Interviewer: Which surface does the binder cover? The target is the MTH938/NDUFAF3 family protein from Candidatus Legionella polyplacis: MHINLEYCQKHSIQSYGSNFIKINSVIYKKSLIVNNNTIISNWKVKSIYDINKNNIKPLILHKANIILIGSNNIQISYLNKLKKFFTKKTAIECMSISSACKVFNILLCENRYVSIGIIL

The starting minibinder is: MKRRRKLSPKEVDEVFDRFYDENPEKFPERIKKGPKSNFGERLARILSEIERKGFREEDVEKILKNLLKE

This is the structural model for those sequences.
């Protein structure tokens, strides 16, 4: 399913599909990290299992209160392992890419500090 | 007819997409809502929990309806 999202903020996600994300009229076909101020277009993560203490760093350096991970292949047991890498002050939530994009745009519109890692 | 088995992540997307499209006035970024709220955080936690635990379609719809009631 291809869904166009409403544009609200600087890095609001304009649209997404099965293998792409569109931000500021640029189409990204590989995993990326987006926050209020930055787009990191070369996040070398192809599944949630690839996430480790080193490659998660760009997600947490923004000092976001909420970190979203969007993946269409979610593994519940590994999500719990990821939460052990973070402090209590940072919420990390994993969901489908579609849902993560909508939530990310909502949080941006609420002027929240947020980071999203999208696994394509 | 509602699916009676636990929804897959794709099926959860379908249900949430429908609620998102059918309730534009409930989503702050669609109505240029000015005052700060914690709706986005609550939505993030609920959607993440739905993916983790797995729920039947009727249960997902009920959870989302309750969230949209402020």
């Amino acid at each position: 399913m291809h869904i166009n999202l409403e544009y609200c903020q600087k890095h609001s996600i304009q649209s997404y599909g099965s293998n792409f994300i569109k931000i500021n009229s640029v189409i990204y076909k590989k995993s990326l990290i987006v926050n209020n101020n930055t787009i990191i277009s070369n996040w070398k993560v192809k599944s949630i299992y690839d996430i480790n203490k080193n490659n998660i760093k760009p997600l947490i350096l923004h000092k976001a209160n909420i970190i979203l991970i969007g993946s269409n292949n979610i593994q519940i047991s590994y999500l719990n392992k990821l939460k052990k890498f973070f402090t209590k002050k940072t919420a990390i939530e994993c969901m489908s890419i579609s849902s993560a994009c909508k939530v990310f745009n909502i949080l941006l519109c609420e002027n929240r500090y947020v980071s999203i890692g999208i696994i394509l | 007819m509602k699916r009676r088995r636990k929804l897959s992540p794709k099926e959860v997307d379908e249900v949430f997409d429908r609620f998102y499209d059918e309730n534009p006035e409930k989503f702050p970024e669609r109505i240029k809502k000015g005052p700060k709220s914690n709706f986005g955080e609550r939505l993030a936690r609920i959607l993440s929990e739905i993916e983790r635990k797995g729920f039947r379609e009727e249960d997902v719809e009920k959870i989302l309806k309750n969230l949209l009631k402020e």

Designer: It covers a target helix bearing K102, V103, I106 and E110, and the neighboring strand from E93 to M95. All structures and binding effects here are computed, not measured. Each candidate changes binder residues in the template, the best design so far.

Interviewer: What do F39N and R45Y do, in the binder's third helix?

Designer: F39 rests on target I106, and R45 on E93. Predicted binding weakens sharply, and no reliable pose emerges. Losing a hydrophobic ring may be responsible, though the changes aren't separated.

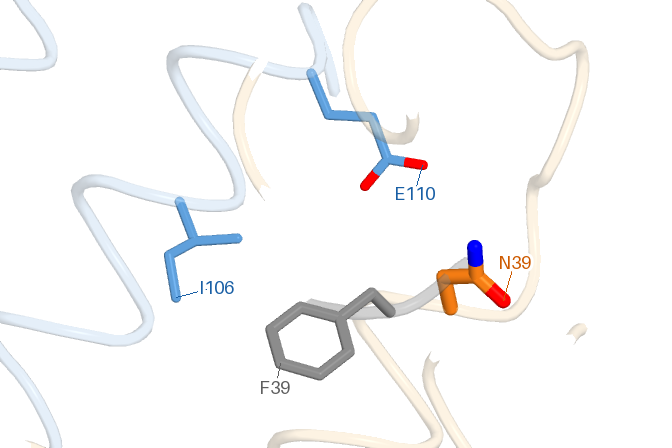
F39N near target I106 and E110, with the old side chain gray, the new orange and the target blue. Dashes in these pictures mark polar contacts in a single prediction; the text goes by what most predictions agree on, which may be fewer bonds.

Interviewer: And P28E with L47F?

Designer: P28, in helix two, grazes target I106, C109 and E110; L47, in helix three, meets M95. The pair is predicted to strengthen binding and enters the template. The pose shifts, E28 reaches target H2, and F47 stays on M95. Either the new reach or the larger hydrophobic surface could help.

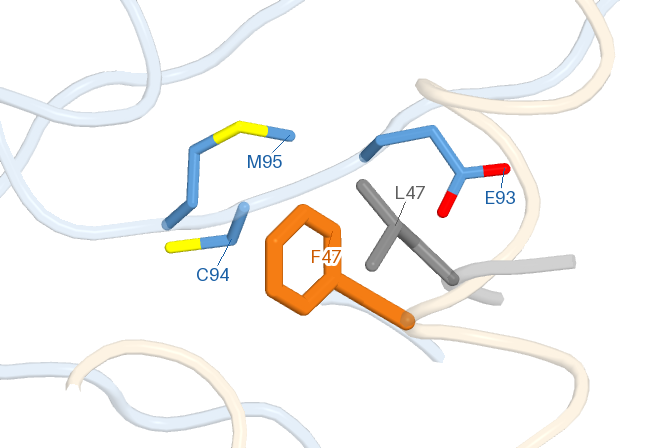
L47F beside target E93, C94 and M95.

Interviewer: How about K36I and E51I?

Designer: Loop residue K36 has no stable partner, while E51, in helix three, touches target I76. These are predicted to weaken binding. I51 finds target I74 and M95, and I36 brushes R112, but binder S37 loses a backbone hydrogen bond to R112, a possible cost.

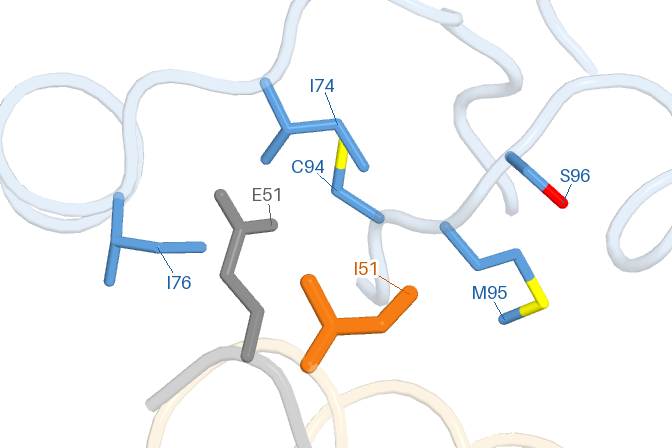
E51I near target I74, I76 and M95.

Interviewer: What of D13E with F39K?

Designer: D13, in helix one, hydrogen-bonds to target S96 and S99; F39 covers I106. Modelled binding is far weaker. E13 keeps S96 but loses S99, and K39 only skims E110. Lysine probably replaces the ring poorly.

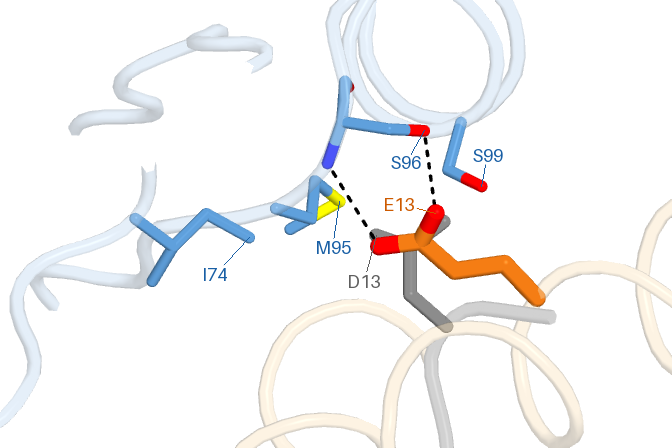
D13E beside target S96 and S99.

Interviewer: A44T alone?

Designer: A44, in helix three, lightly touches target L68, E93, M95 and V103. Predicted binding hardly moves, so alanine stays. Threonine also makes only glancing contacts, apparently fitting without adding much.

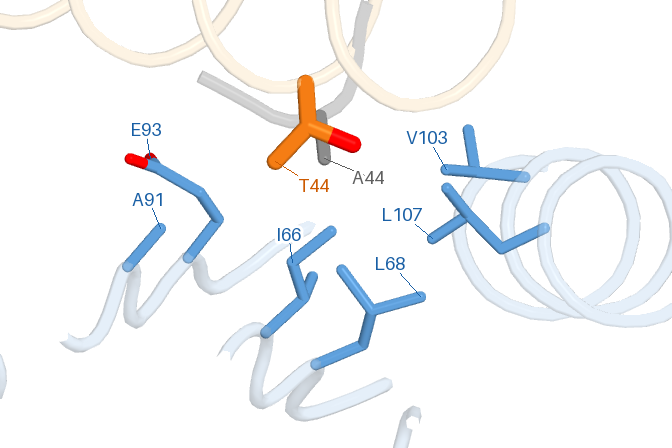
A44T among target I66, E93, V103 and L107.

Interviewer: What about M1H and I46A?

Designer: Neither the binder's first residue nor I46, in helix three, holds the target. Together the changes are predicted to strengthen binding, and both are kept. The replacements make no steady contact either, but binder E51 gains hydrogen bonds to target S96, suggesting an indirect effect.

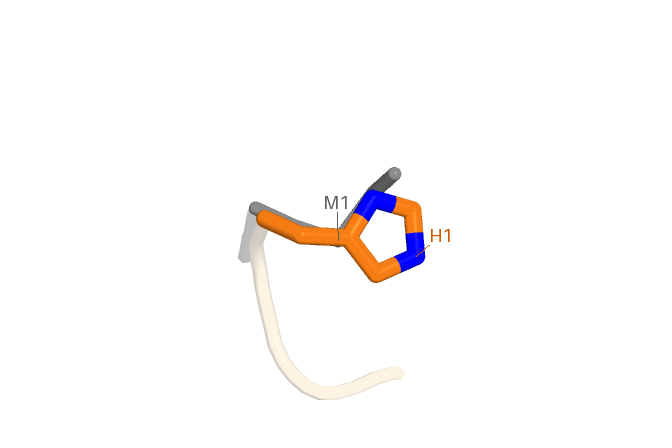
M1H on the binder, with no target residue close enough to draw.

Interviewer: Suppose helix one takes F16E and Y20F?

Designer: Both old residues lean on target I3, and F16 also on K102. Computed binding is about level, so the template stands. E16 hydrogen-bonds to target S99 and F20 meets K102 and I106, while binder D13 loses a salt bridge to K102. Gains and losses may cancel.

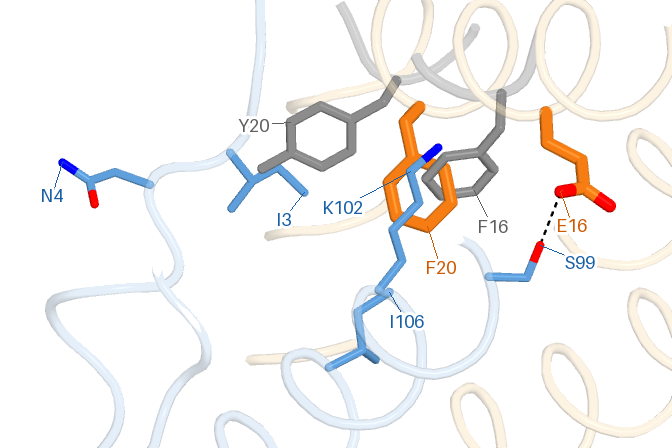
F16E and Y20F near target I3, S99, K102 and I106.

Interviewer: And Y20M?

Designer: This replaces the tyrosine lying against target I3. It is predicted to strengthen binding and is carried forward. M20 touches target L5, while binder E28 and I31 take up I3. Flexible methionine may let the target's N-terminus settle against helix two.

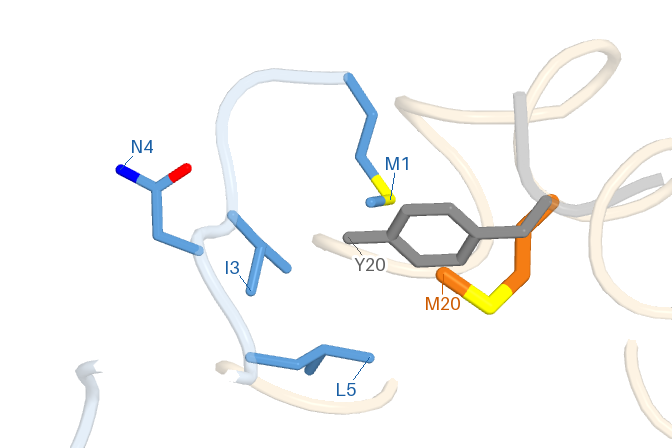
Y20M beside target I3 and L5.

Interviewer: What happens with F27V, R30L and N38G?

Designer: In helix two, F27 has no lasting contact and R30 grazes target E110; loop residue N38 grazes R112. Predicted binding strengthens, and all three join the template. V27 meets target M1, while L30 and G38 lack steady partners. Binder E28 and K32 gain contacts with target H2 and I3, though M20 leaves L5. A snugger N-terminal fit may help, but no single change can be credited.

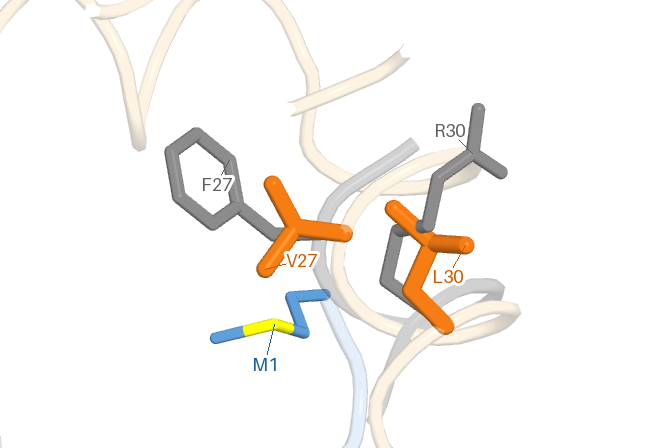
F27V and R30L, with target M1.

Interviewer: How does S37H fare?

Designer: S37 sits in the loop, just brushing target E110. The change is predicted to weaken binding greatly. Histidine finds no steady partner, and binder E28 and E41 lose packing on target M1 and R112. Its bulk may disturb the loop.

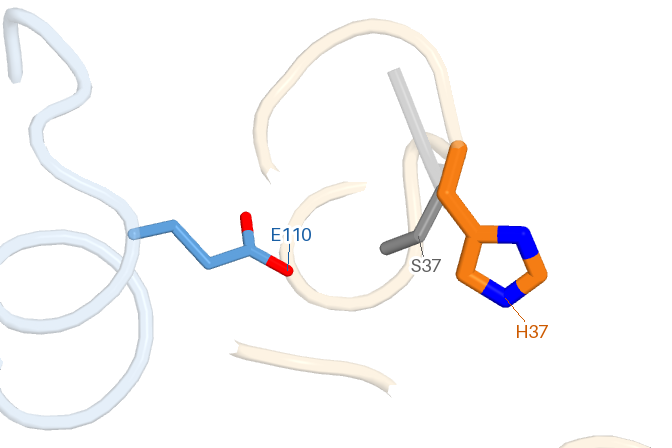
S37H near target E110.

Interviewer: Then L30K with E41V?

Designer: L30 is away from the target; E41, in helix three, forms a salt bridge with target R112. Expected binding weakens. K30 stays unengaged, and V41 touches I66 and R112 but cannot pair charges. That, or binder F47 leaving target M95, may explain it.

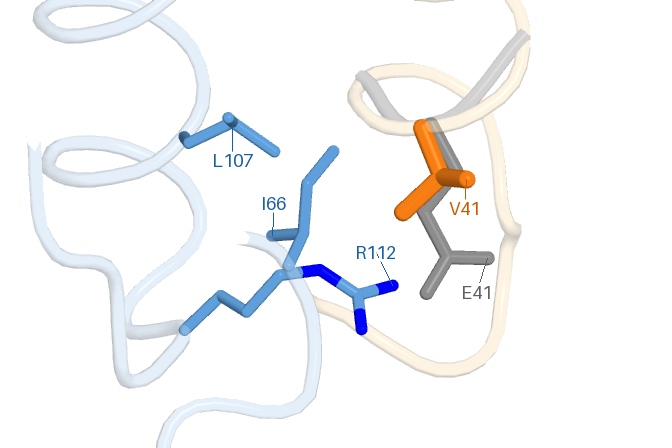
E41V among target I66, L107 and R112.

Interviewer: What about D13E paired with R45Y?

Designer: D13 now bonds to target S98 and K102, and R45 lies on E93. Predicted binding is essentially unchanged, and neither is adopted. Both replacements keep those partners. Their tolerance here suggests that replacing F39 drove the earlier large losses.

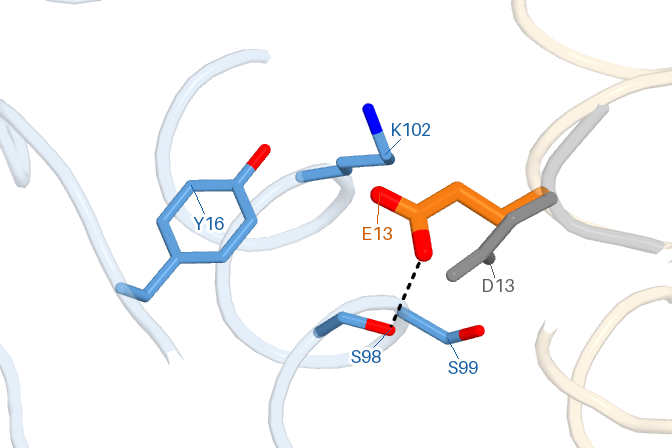
D13E beside target S98 and K102.

Interviewer: And P24Y, E28F and L43V?

Designer: In helix two, P24 touches target M1, and E28 spans M1 to I3, hydrogen-bonding to the H2 backbone. L43, in helix three, contacts V103. The trio is predicted to weaken binding. Y24 moves to H2, F28 retains only I3, and V43 switches to I106. A looser hold on the target's N-terminus is one plausible cause.

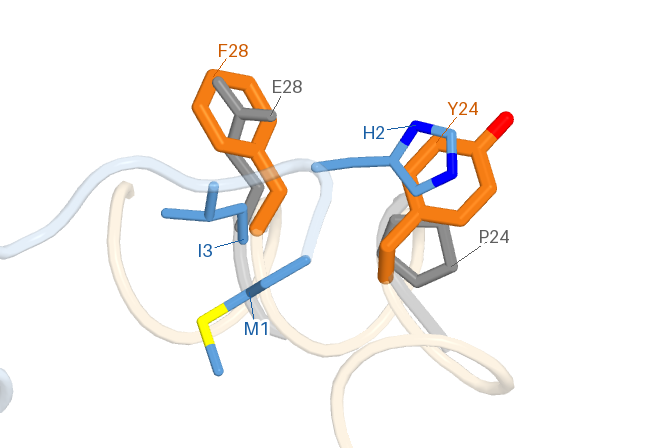
E28F and P24Y near target M1, H2 and I3.

Interviewer: How do F39I, E41D and E51I behave?

Designer: F39 covers target I106, E41 pairs with R112, and E51 hydrogen-bonds to S96 and S99. Modelled binding falls steeply. D41 preserves the salt bridge, but I39 scarcely reaches I106, and I51 trades hydrogen bonds for hydrophobic contacts. Either loss could contribute.

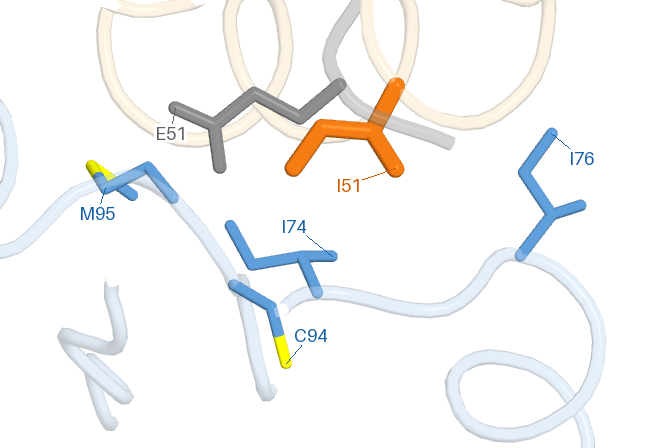
E51I near target I74, I76 and M95.

Interviewer: What of G34R with E51Q?

Designer: Loop residue G34 skims target E110; E51 bonds to both serines. The prediction is weaker binding. R34 finds no stable partner, and Q51 keeps S99 and the S96 backbone but loses the S96 side-chain bond. Glutamate may suit these hydroxyls better, or the loop may need glycine's flexibility.

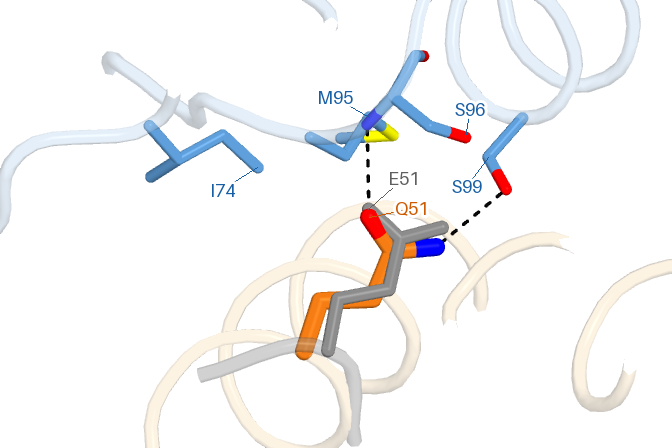
E51Q beside target M95, S96 and S99.

Interviewer: And D17F?

Designer: D17, in helix one, forms a salt bridge with target K102. The change is predicted to weaken binding substantially. F17 lies against the lysine, but packing apparently cannot replace the charge pair.

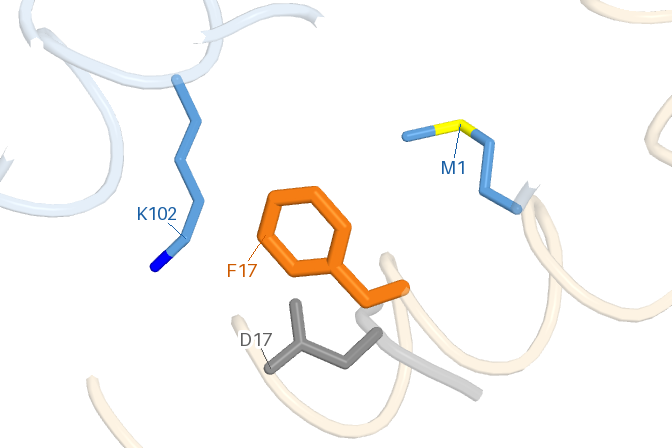
D17F with target M1 and K102.

Interviewer: Which design comes out best?

Designer: The template carrying M1H, Y20M, F27V, P28E, R30L, N38G, I46A and L47F. It has a confident modelled interface and is predicted to bind far more strongly than the start: HKRRRKLSPKEVDEVFDRFMDENPEKVEELIKKGPKSGFGERLARAFSEIERKGFREEDVEKILKNLLKE

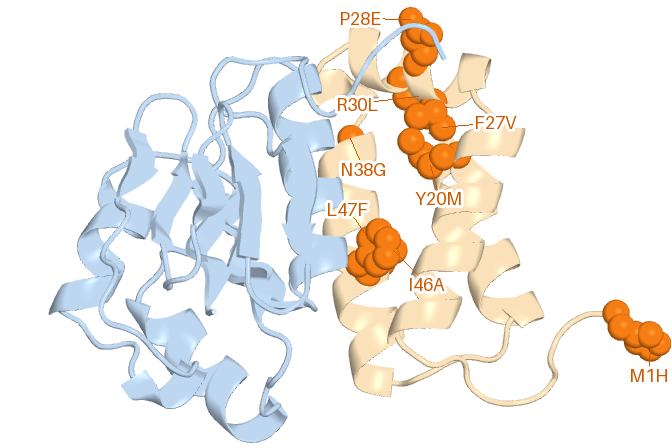
The final complex, target pale blue and binder pale orange, with changed side chains as orange spheres.

Interviewer: So what does this target want?

Designer: The predictions favor a hydrophobic center, with binder F39 on target I106, L43 on V103, and F47 on M95 and V103. Around it they favor acids: binder D17 and an acid at 13 for target K102, E41 for R112, and E51 for S96 and S99. The target's N-terminus is held by binder P24, V27, E28, I31 and K32, with methionine preferred over tyrosine nearby at 20.

They argue against removing the acid at 17 or putting histidine at 37, both isolated changes. Replacing F39, E41 or E51 also looks costly, though that evidence comes only from combinations.